# Stepwise mutation of a nanobody against the FMN reductase NtaB

The starting design was a 120-residue nanobody modelled against the bacterial NADH-dependent FMN reductase NtaB. Nothing described here was made or assayed; both structures and binding outcomes were computed.

Target sequence: MDEKAKKTALRMIPYGLYVLTSRSSEGAAAATVNWVTQASFEPPLVVVAVKTDSRIYGVLRSSGAFALNFLGKDQGEVAYAFFKPVESDERQIGGHEYDVGTTGSPILRAAPAFVECRVTDVVERGDHAVVVGEVVEAGVRREPEGRPDEAILWLKDLGPKIFYGG

Starting design: EVQLLESGGGEVQPGGSLRLSCAASGFTAGDSTMSWYRQAPGKQREWVSVILDNGRIFYAESVKGRFTISRDNAKNTLYLQMSSLRAEDTAVYYCAKLDEDSDDIMDYYWGQGTLVTVKP

This is the structural model for those sequences.
């Protein structure tokens, strides 16, 4: 397989940026992710690819639940806060305040919108597991201006040379 | 070869100021996304600030208003001006350059770090 062609083609996939959060008896975890899609209307399913050697993956597997926290166009600092593992306590994760959602998952107060999911399936075939979650809760704290998918932070908004799989 | 060399660390009193420098070689600092991270004893490395290749700047909430990231293209050097320092700012500070050839996790080239100690 032509490696240059593979790299170019895979980089044509557009991504938003999201903060994946979860909580178990071992504590809360968060990570900025971009390999996210909806996969069903009924039931409402989302798919997130999660790095299998990450703390967030272990917490998510233990709890069976997670939240996706959406980011506004001007919230690059929130995305940056969670590219690497962070400290947490009962009120903050990575220095950001959170509410405890219906699933127990942290919901970042800074996020304009969120969904909470229960894990229904996990496929472990590569360095990221494919996690399927059924949406069981959703909220909008600040209505998007214009198209919702244009109002969020995109990976490309962080510069022309940034590529991420997280 | 990408190399990053931090300097400017030392001991300061609370409320004091320091300016950290990161001399870059093997690439053009002005065309790169560059960051400061820090690691306190017994804690994970945490993000402090970033200047993007398009010039946008972000700060961690804990340092906003107290720290200023900048770069001097003539000297190929990244700076972190720290003021109103607190005990919780005590850490080894690392300069980081985005690895533009990696497309997995957000990967960086790292410097060796410079120690900042804010006396209690």

With each chain numbered sequentially, binder W47 in the framework and V50, L52 and F58 in CDR2 covered a target helix bearing G76, E77, Y80 and A81. In CDR3, binder E100 formed a salt bridge with target K161, while I105 and M106 rested on target loop residues Y164 and F83, respectively. Binder Y37, Y108 and W110 gathered around target K84. This served as the first working design.

## Step 1: D53N, F58N and S102H

The prediction was that D53N, F58N and S102H greatly weakened binding. Binder D53 had lain against target P160 and F58 against target G76 and E77, whereas S102 only grazed the surface. The mutant could not be placed reliably. Loss of the phenyl ring over the helix was a plausible cause, although no mutation was isolated.

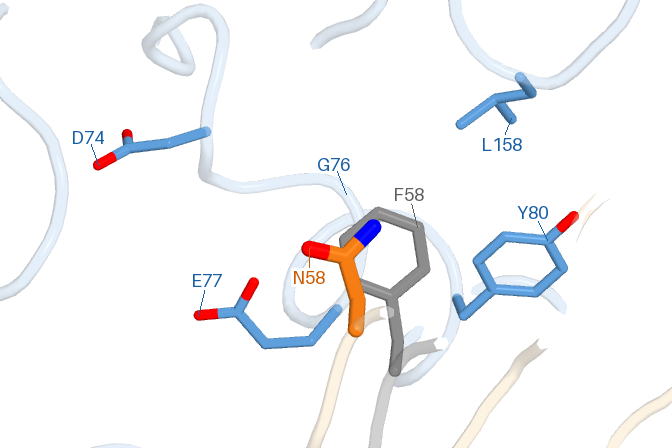
Binder F58N, with the old side chain gray, the new one orange, and target D74, G76, E77, Y80 and L158 blue. Only one of the repeated predictions is pictured each time, with dashes for its possible hydrogen bonds; the description keeps to bonds found in a majority of the models.

## Step 2: I105Q and M106E

For I105Q and M106E, predicted affinity stayed about the same. Glutamine 105 only brushed target Y164, on which isoleucine had rested. Glutamate 106 lost the backbone hydrogen bond to target K84 but lay against both F83 and Y164, perhaps compensating. The starting design was retained.

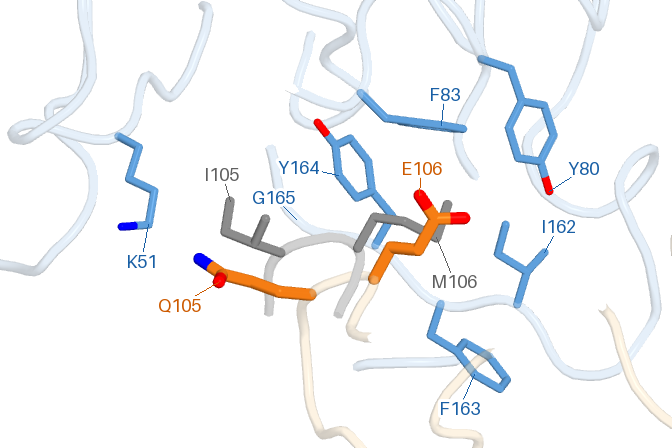
Binder I105Q and M106E near target K51, F83 and Y164.

## Step 3: L52R, F58S and L98Q

With L52R, F58S and L98Q, the binder was predicted to bind far less tightly. Binder L52 had contacted target Y80 and L158, F58 the helix, and L98 target I162. No dependable pose emerged, possibly because polar replacements stripped hydrophobic cover from these surfaces.

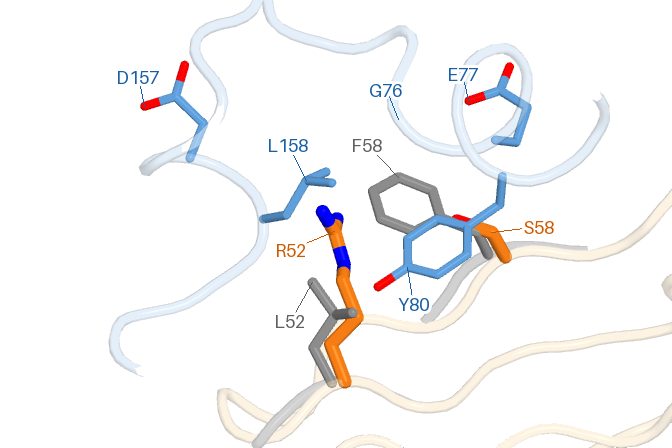
Binder L52R and F58S near target G76, E77, Y80 and L158.

## Step 4: F58V, E100K and S102Y

Binding was computed for F58V, E100K and S102Y, which hurt it severely. The mutant had no trustworthy placement, so its contacts were unknown. Valine may have been too short to cover target G76 and E77, and lysine 100 put a like charge where glutamate had paired with target K161.

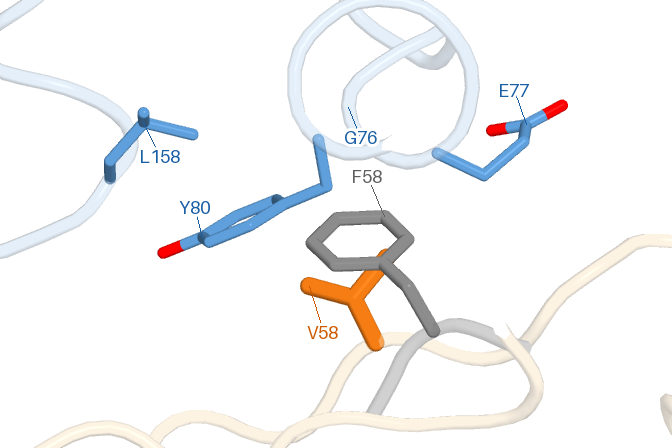
Binder F58V near target G76, E77, Y80 and L158.

## Step 5: V50M, E100Y and S102Y

Against the working design, the predicted outcome for V50M, E100Y and S102Y was a large loss. These mutations lengthened the side chain facing target Y80, removed the charge paired with target K161 and added bulk near target R11 and F163. Crowding or the missing salt bridge could have contributed, but the pose was too uncertain to tell.

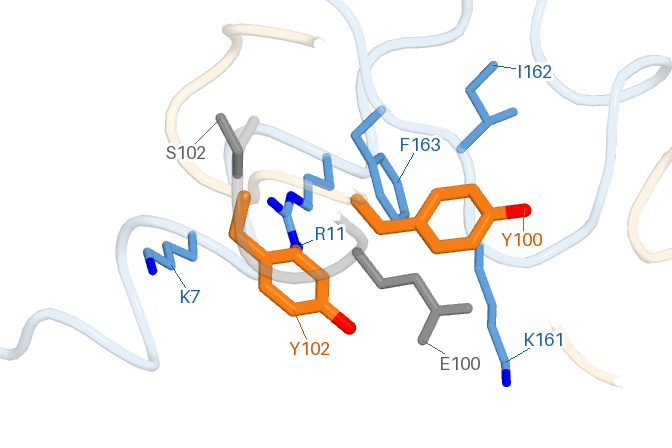
Binder E100Y and S102Y near target R11, K161 and F163.

## Step 6: V50I, I105M and Y108V

V50I, I105M and Y108V were expected to weaken binding greatly. Binder I50 and M105 preserved the contacts with target Y80 and Y164, but V108 lost the tyrosine's hold on target K84. New contacts from binder D53 to target K161 and binder R56 to the target D157 backbone did not rescue the design. The contacts offered no clear explanation, though extra bulk at position 50 may have fitted poorly.

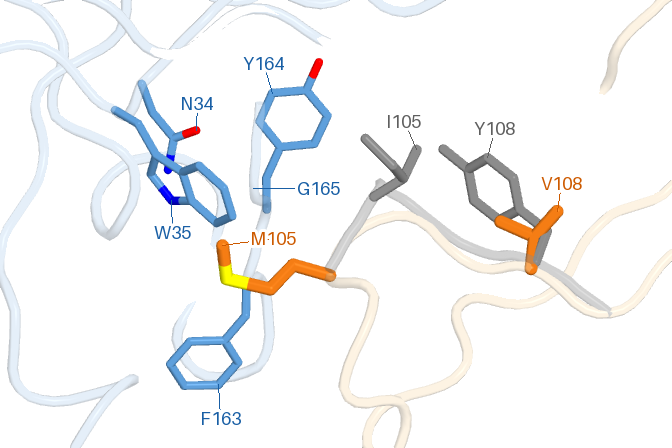
Binder I105M and Y108V, with the old binder overlaid on the new pose, near target N34, W35, F163 and Y164.

## Step 7: F58L and S102F

For F58L and S102F, predicted affinity fell. Leucine 58 maintained contact with target G76 and E77 and added Y80, while binder D53 reached target K161. Phenylalanine 102 only skimmed target R11. A poorly buried ring may have been the liability, since the helix remained covered.

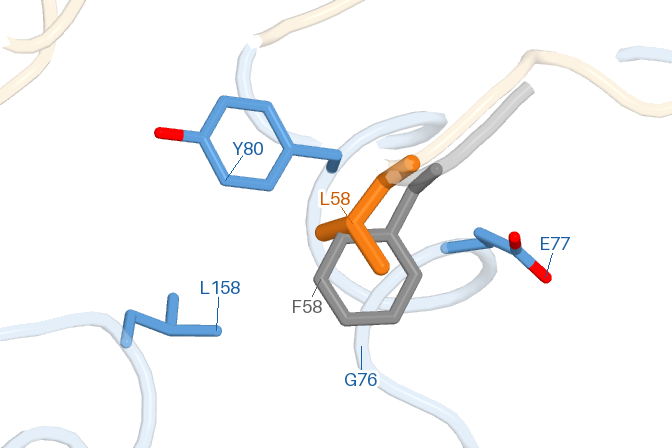
Binder F58L beside target G76, E77, Y80 and L158.

## Step 8: F58Y, I105E and M106L

With F58Y, I105E and M106L, the modelled binder appeared to bind more tightly. Tyrosine 58 extended its contacts to target Y80 and L158. Binder E105 exchanged packing on target Y164 for a salt bridge with target K51, and L106 added target I162 and Y164 while holding F83 and K84. Charge pairing and broader hydrophobic contact probably outweighed the lost backbone hydrogen bond from binder D101 to target K7. All three mutations entered the working design.

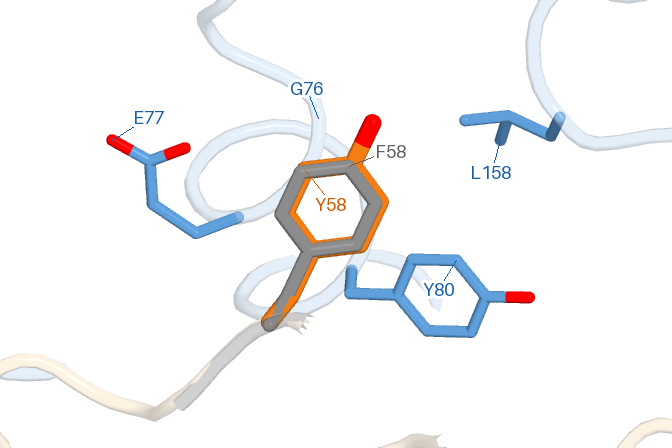
Binder F58Y beside target G76, E77, Y80 and L158.

## Step 9: V50M, Y58D and E105Y

Relative to the new working design, V50M, Y58D and E105Y gave a large predicted loss. No reliable complex was obtained. Aspartate 58 would have brought negative charge near target E77, tyrosine 105 could not preserve the salt bridge to target K51, and methionine 50 may have crowded target Y80.

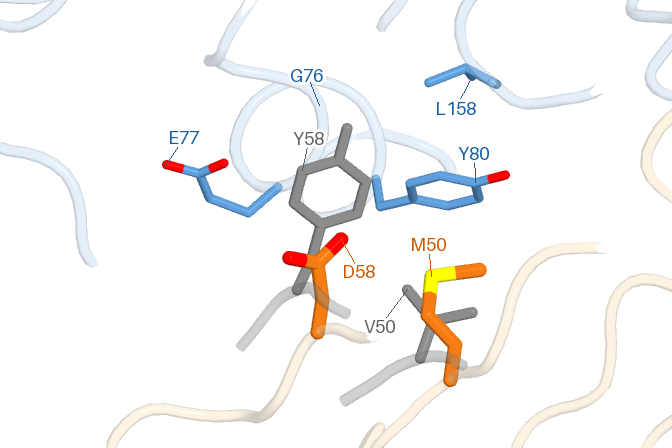
Binder Y58D and V50M near target E77, Y80 and L158.

## Step 10: D31W, D53W and R56N

The expectation for D31W, D53W and R56N was weaker binding. Binder position 31 lost its backbone hydrogen bond to target K161, and position 56 its salt bridge with target D74. Tryptophan 53 spread from target P160 onto L158 and G159, but binder L52 lost contact with L158. The added packing, including binder W110 on target K84, apparently did not repay these losses.

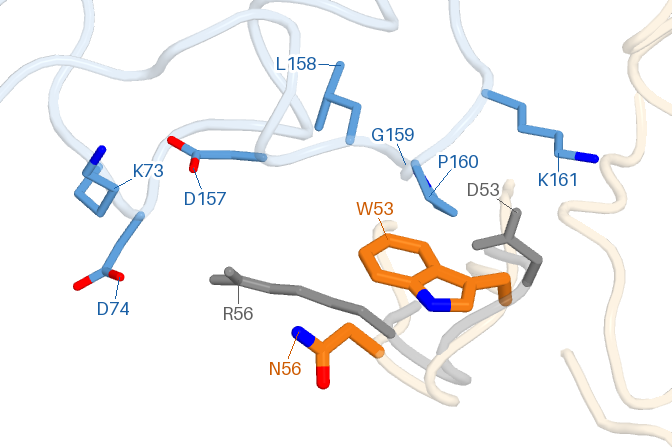
Binder D53W and R56N near target D74, L158, G159 and P160.

## Step 11: L52F and Y58Q

For L52F and Y58Q, predicted affinity dropped sharply. Binder L52 and Y58 had both contacted target Y80 and L158, and the mutant found no convincing pose. A rigid ring at 52 and a flexible amide at 58 may have matched this shared patch poorly.

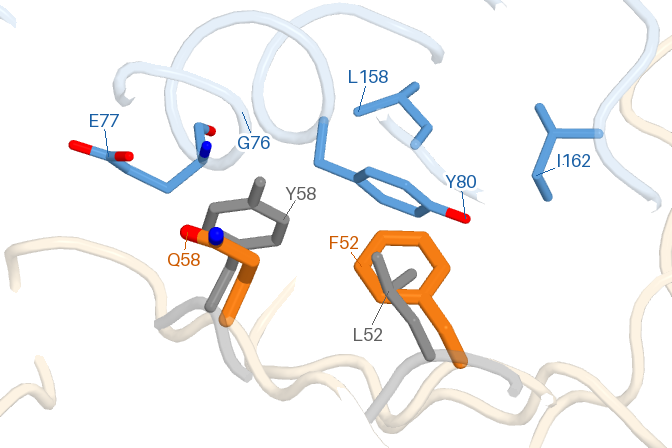
Binder Y58Q and L52F near target E77, Y80, L158 and I162.

## Step 12: V50I, Y59F and L106K

With V50I, Y59F and L106K, the binder was computed to bind much less tightly. Contacts at positions 50 and 59 were unchanged, but lysine 106 kept only target Y164, giving up F83, I162 and the backbone bond to K84. Binder Y58 also lost target L158, and D104 its backbone bond with target G165, although Q44 gained one to target E87. Lysine probably suited the hydrophobic patch poorly, but V50I could also have contributed.

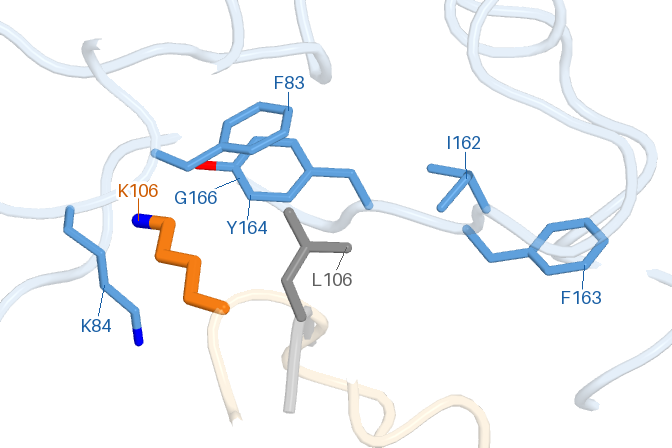
Binder L106K near target F83, K84, I162 and Y164.

## Step 13: Y58L, L98P and L106M

Binding was modelled for Y58L, L98P and L106M, which helped it. Leucine 58 kept target G76 and Y80 but released E77 and L158, and methionine 106 matched the contacts of the leucine it replaced. Proline 98 made no lasting contact where leucine had grazed target K161. Binder Q44 and D101 gained backbone hydrogen bonds to target E87 and K7, while the salt bridges from binder R56 to target D74 and binder E100 to target K161 disappeared. This exchange did not clearly explain the gain; proline may have favorably constrained CDR3. All three mutations were carried forward.

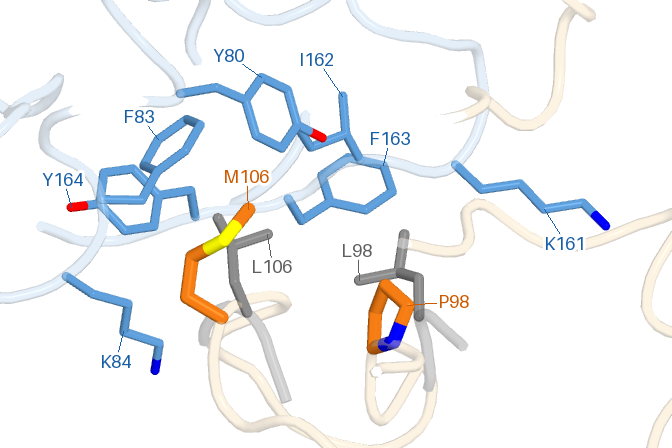
Binder L106M and L98P near target F83, K161, I162 and Y164.

## Step 14: D104Y and Y108E

Compared with the working design, the predicted outcome for D104Y and Y108E was a gain. Tyrosine 104 replaced a salt bridge to target K51 with a backbone hydrogen bond and leaned on target D127. Glutamate 108 relinquished target K84. Binder T33 gained target I162, and binder D53 gained target G159 and a hydrogen bond to the K161 backbone. Meanwhile, binder E105 lost target I162 and F163, and M106 its backbone bond to target K84. The loops may have settled into a better overall fit, and both mutations were kept.

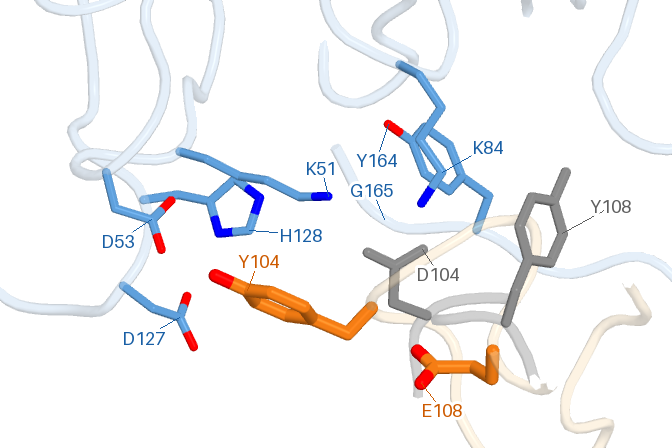
Binder D104Y and Y108E near target K51, K84, D127 and H128.

## Step 15: L52Y and Y59R

L52Y and Y59R produced a predicted loss against the working design. Tyrosine 52 retained target Y80 and L158, added I162, and hydrogen-bonded to Y80 and the L158 backbone, which binder R56 also reached. Position 59 remained marginal. However, binder D53 lost its contacts with target G159, P160 and K161, suggesting that the larger neighbor displaced it. Neither mutation was adopted.

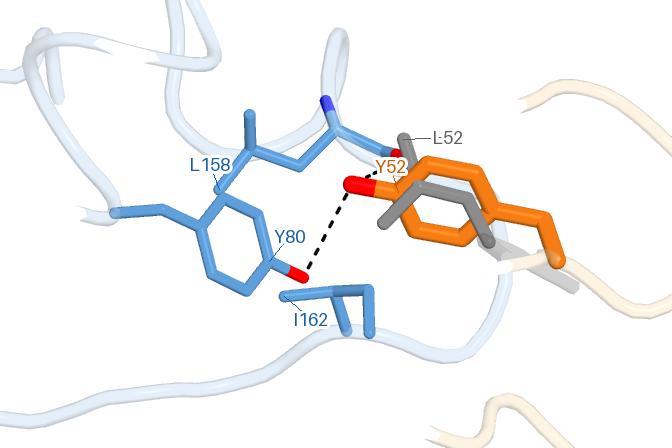
Binder L52Y beside target Y80, L158 and I162.

## The final design: F58L, L98P, D104Y, I105E and Y108E

The best design came from step 14. It was predicted to bind far better than the start, with a confidently modelled interface.

Final sequence: EVQLLESGGGEVQPGGSLRLSCAASGFTAGDSTMSWYRQAPGKQREWVSVILDNGRILYAESVKGRFTISRDNAKNTLYLQMSSLRAEDTAVYYCAKPDEDSDYEMDEYWGQGTLVTVKP

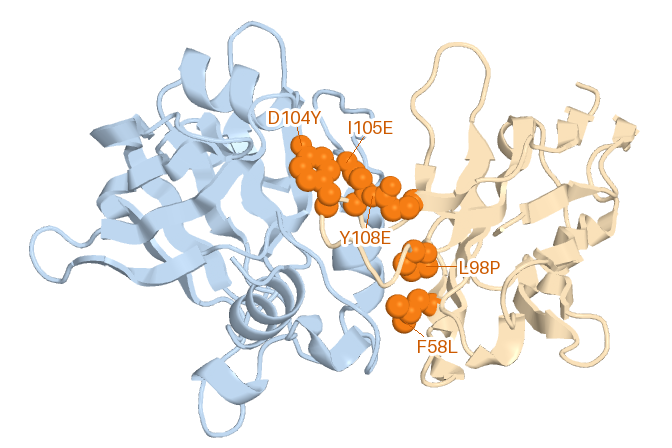
The final complex, with the target pale blue, the binder pale orange and side chains that differ from the start as orange spheres.

The predictions favored hydrophobic cover over the target helix around Y80, supplied by binder W47, V50, L52 and a leucine or aromatic residue at 58. Methionine or leucine at binder 106 suited target F83, I162 and Y164. Polar contacts surrounded these patches in the final model: binder E105 paired with target K51 and K84, D101 with target K7, and D103 with target R11. Binder D53 bonded to the target K161 backbone, and Y104 lay against target D127.

Because mutations always came in groups, preferences at single positions remained inferences. On that basis, the predictions argued against small or nonaromatic polar residues at binder 58, larger residues at 50 or 52, rings at 102, lysine at 106, and removal of the acids at 53 and 100.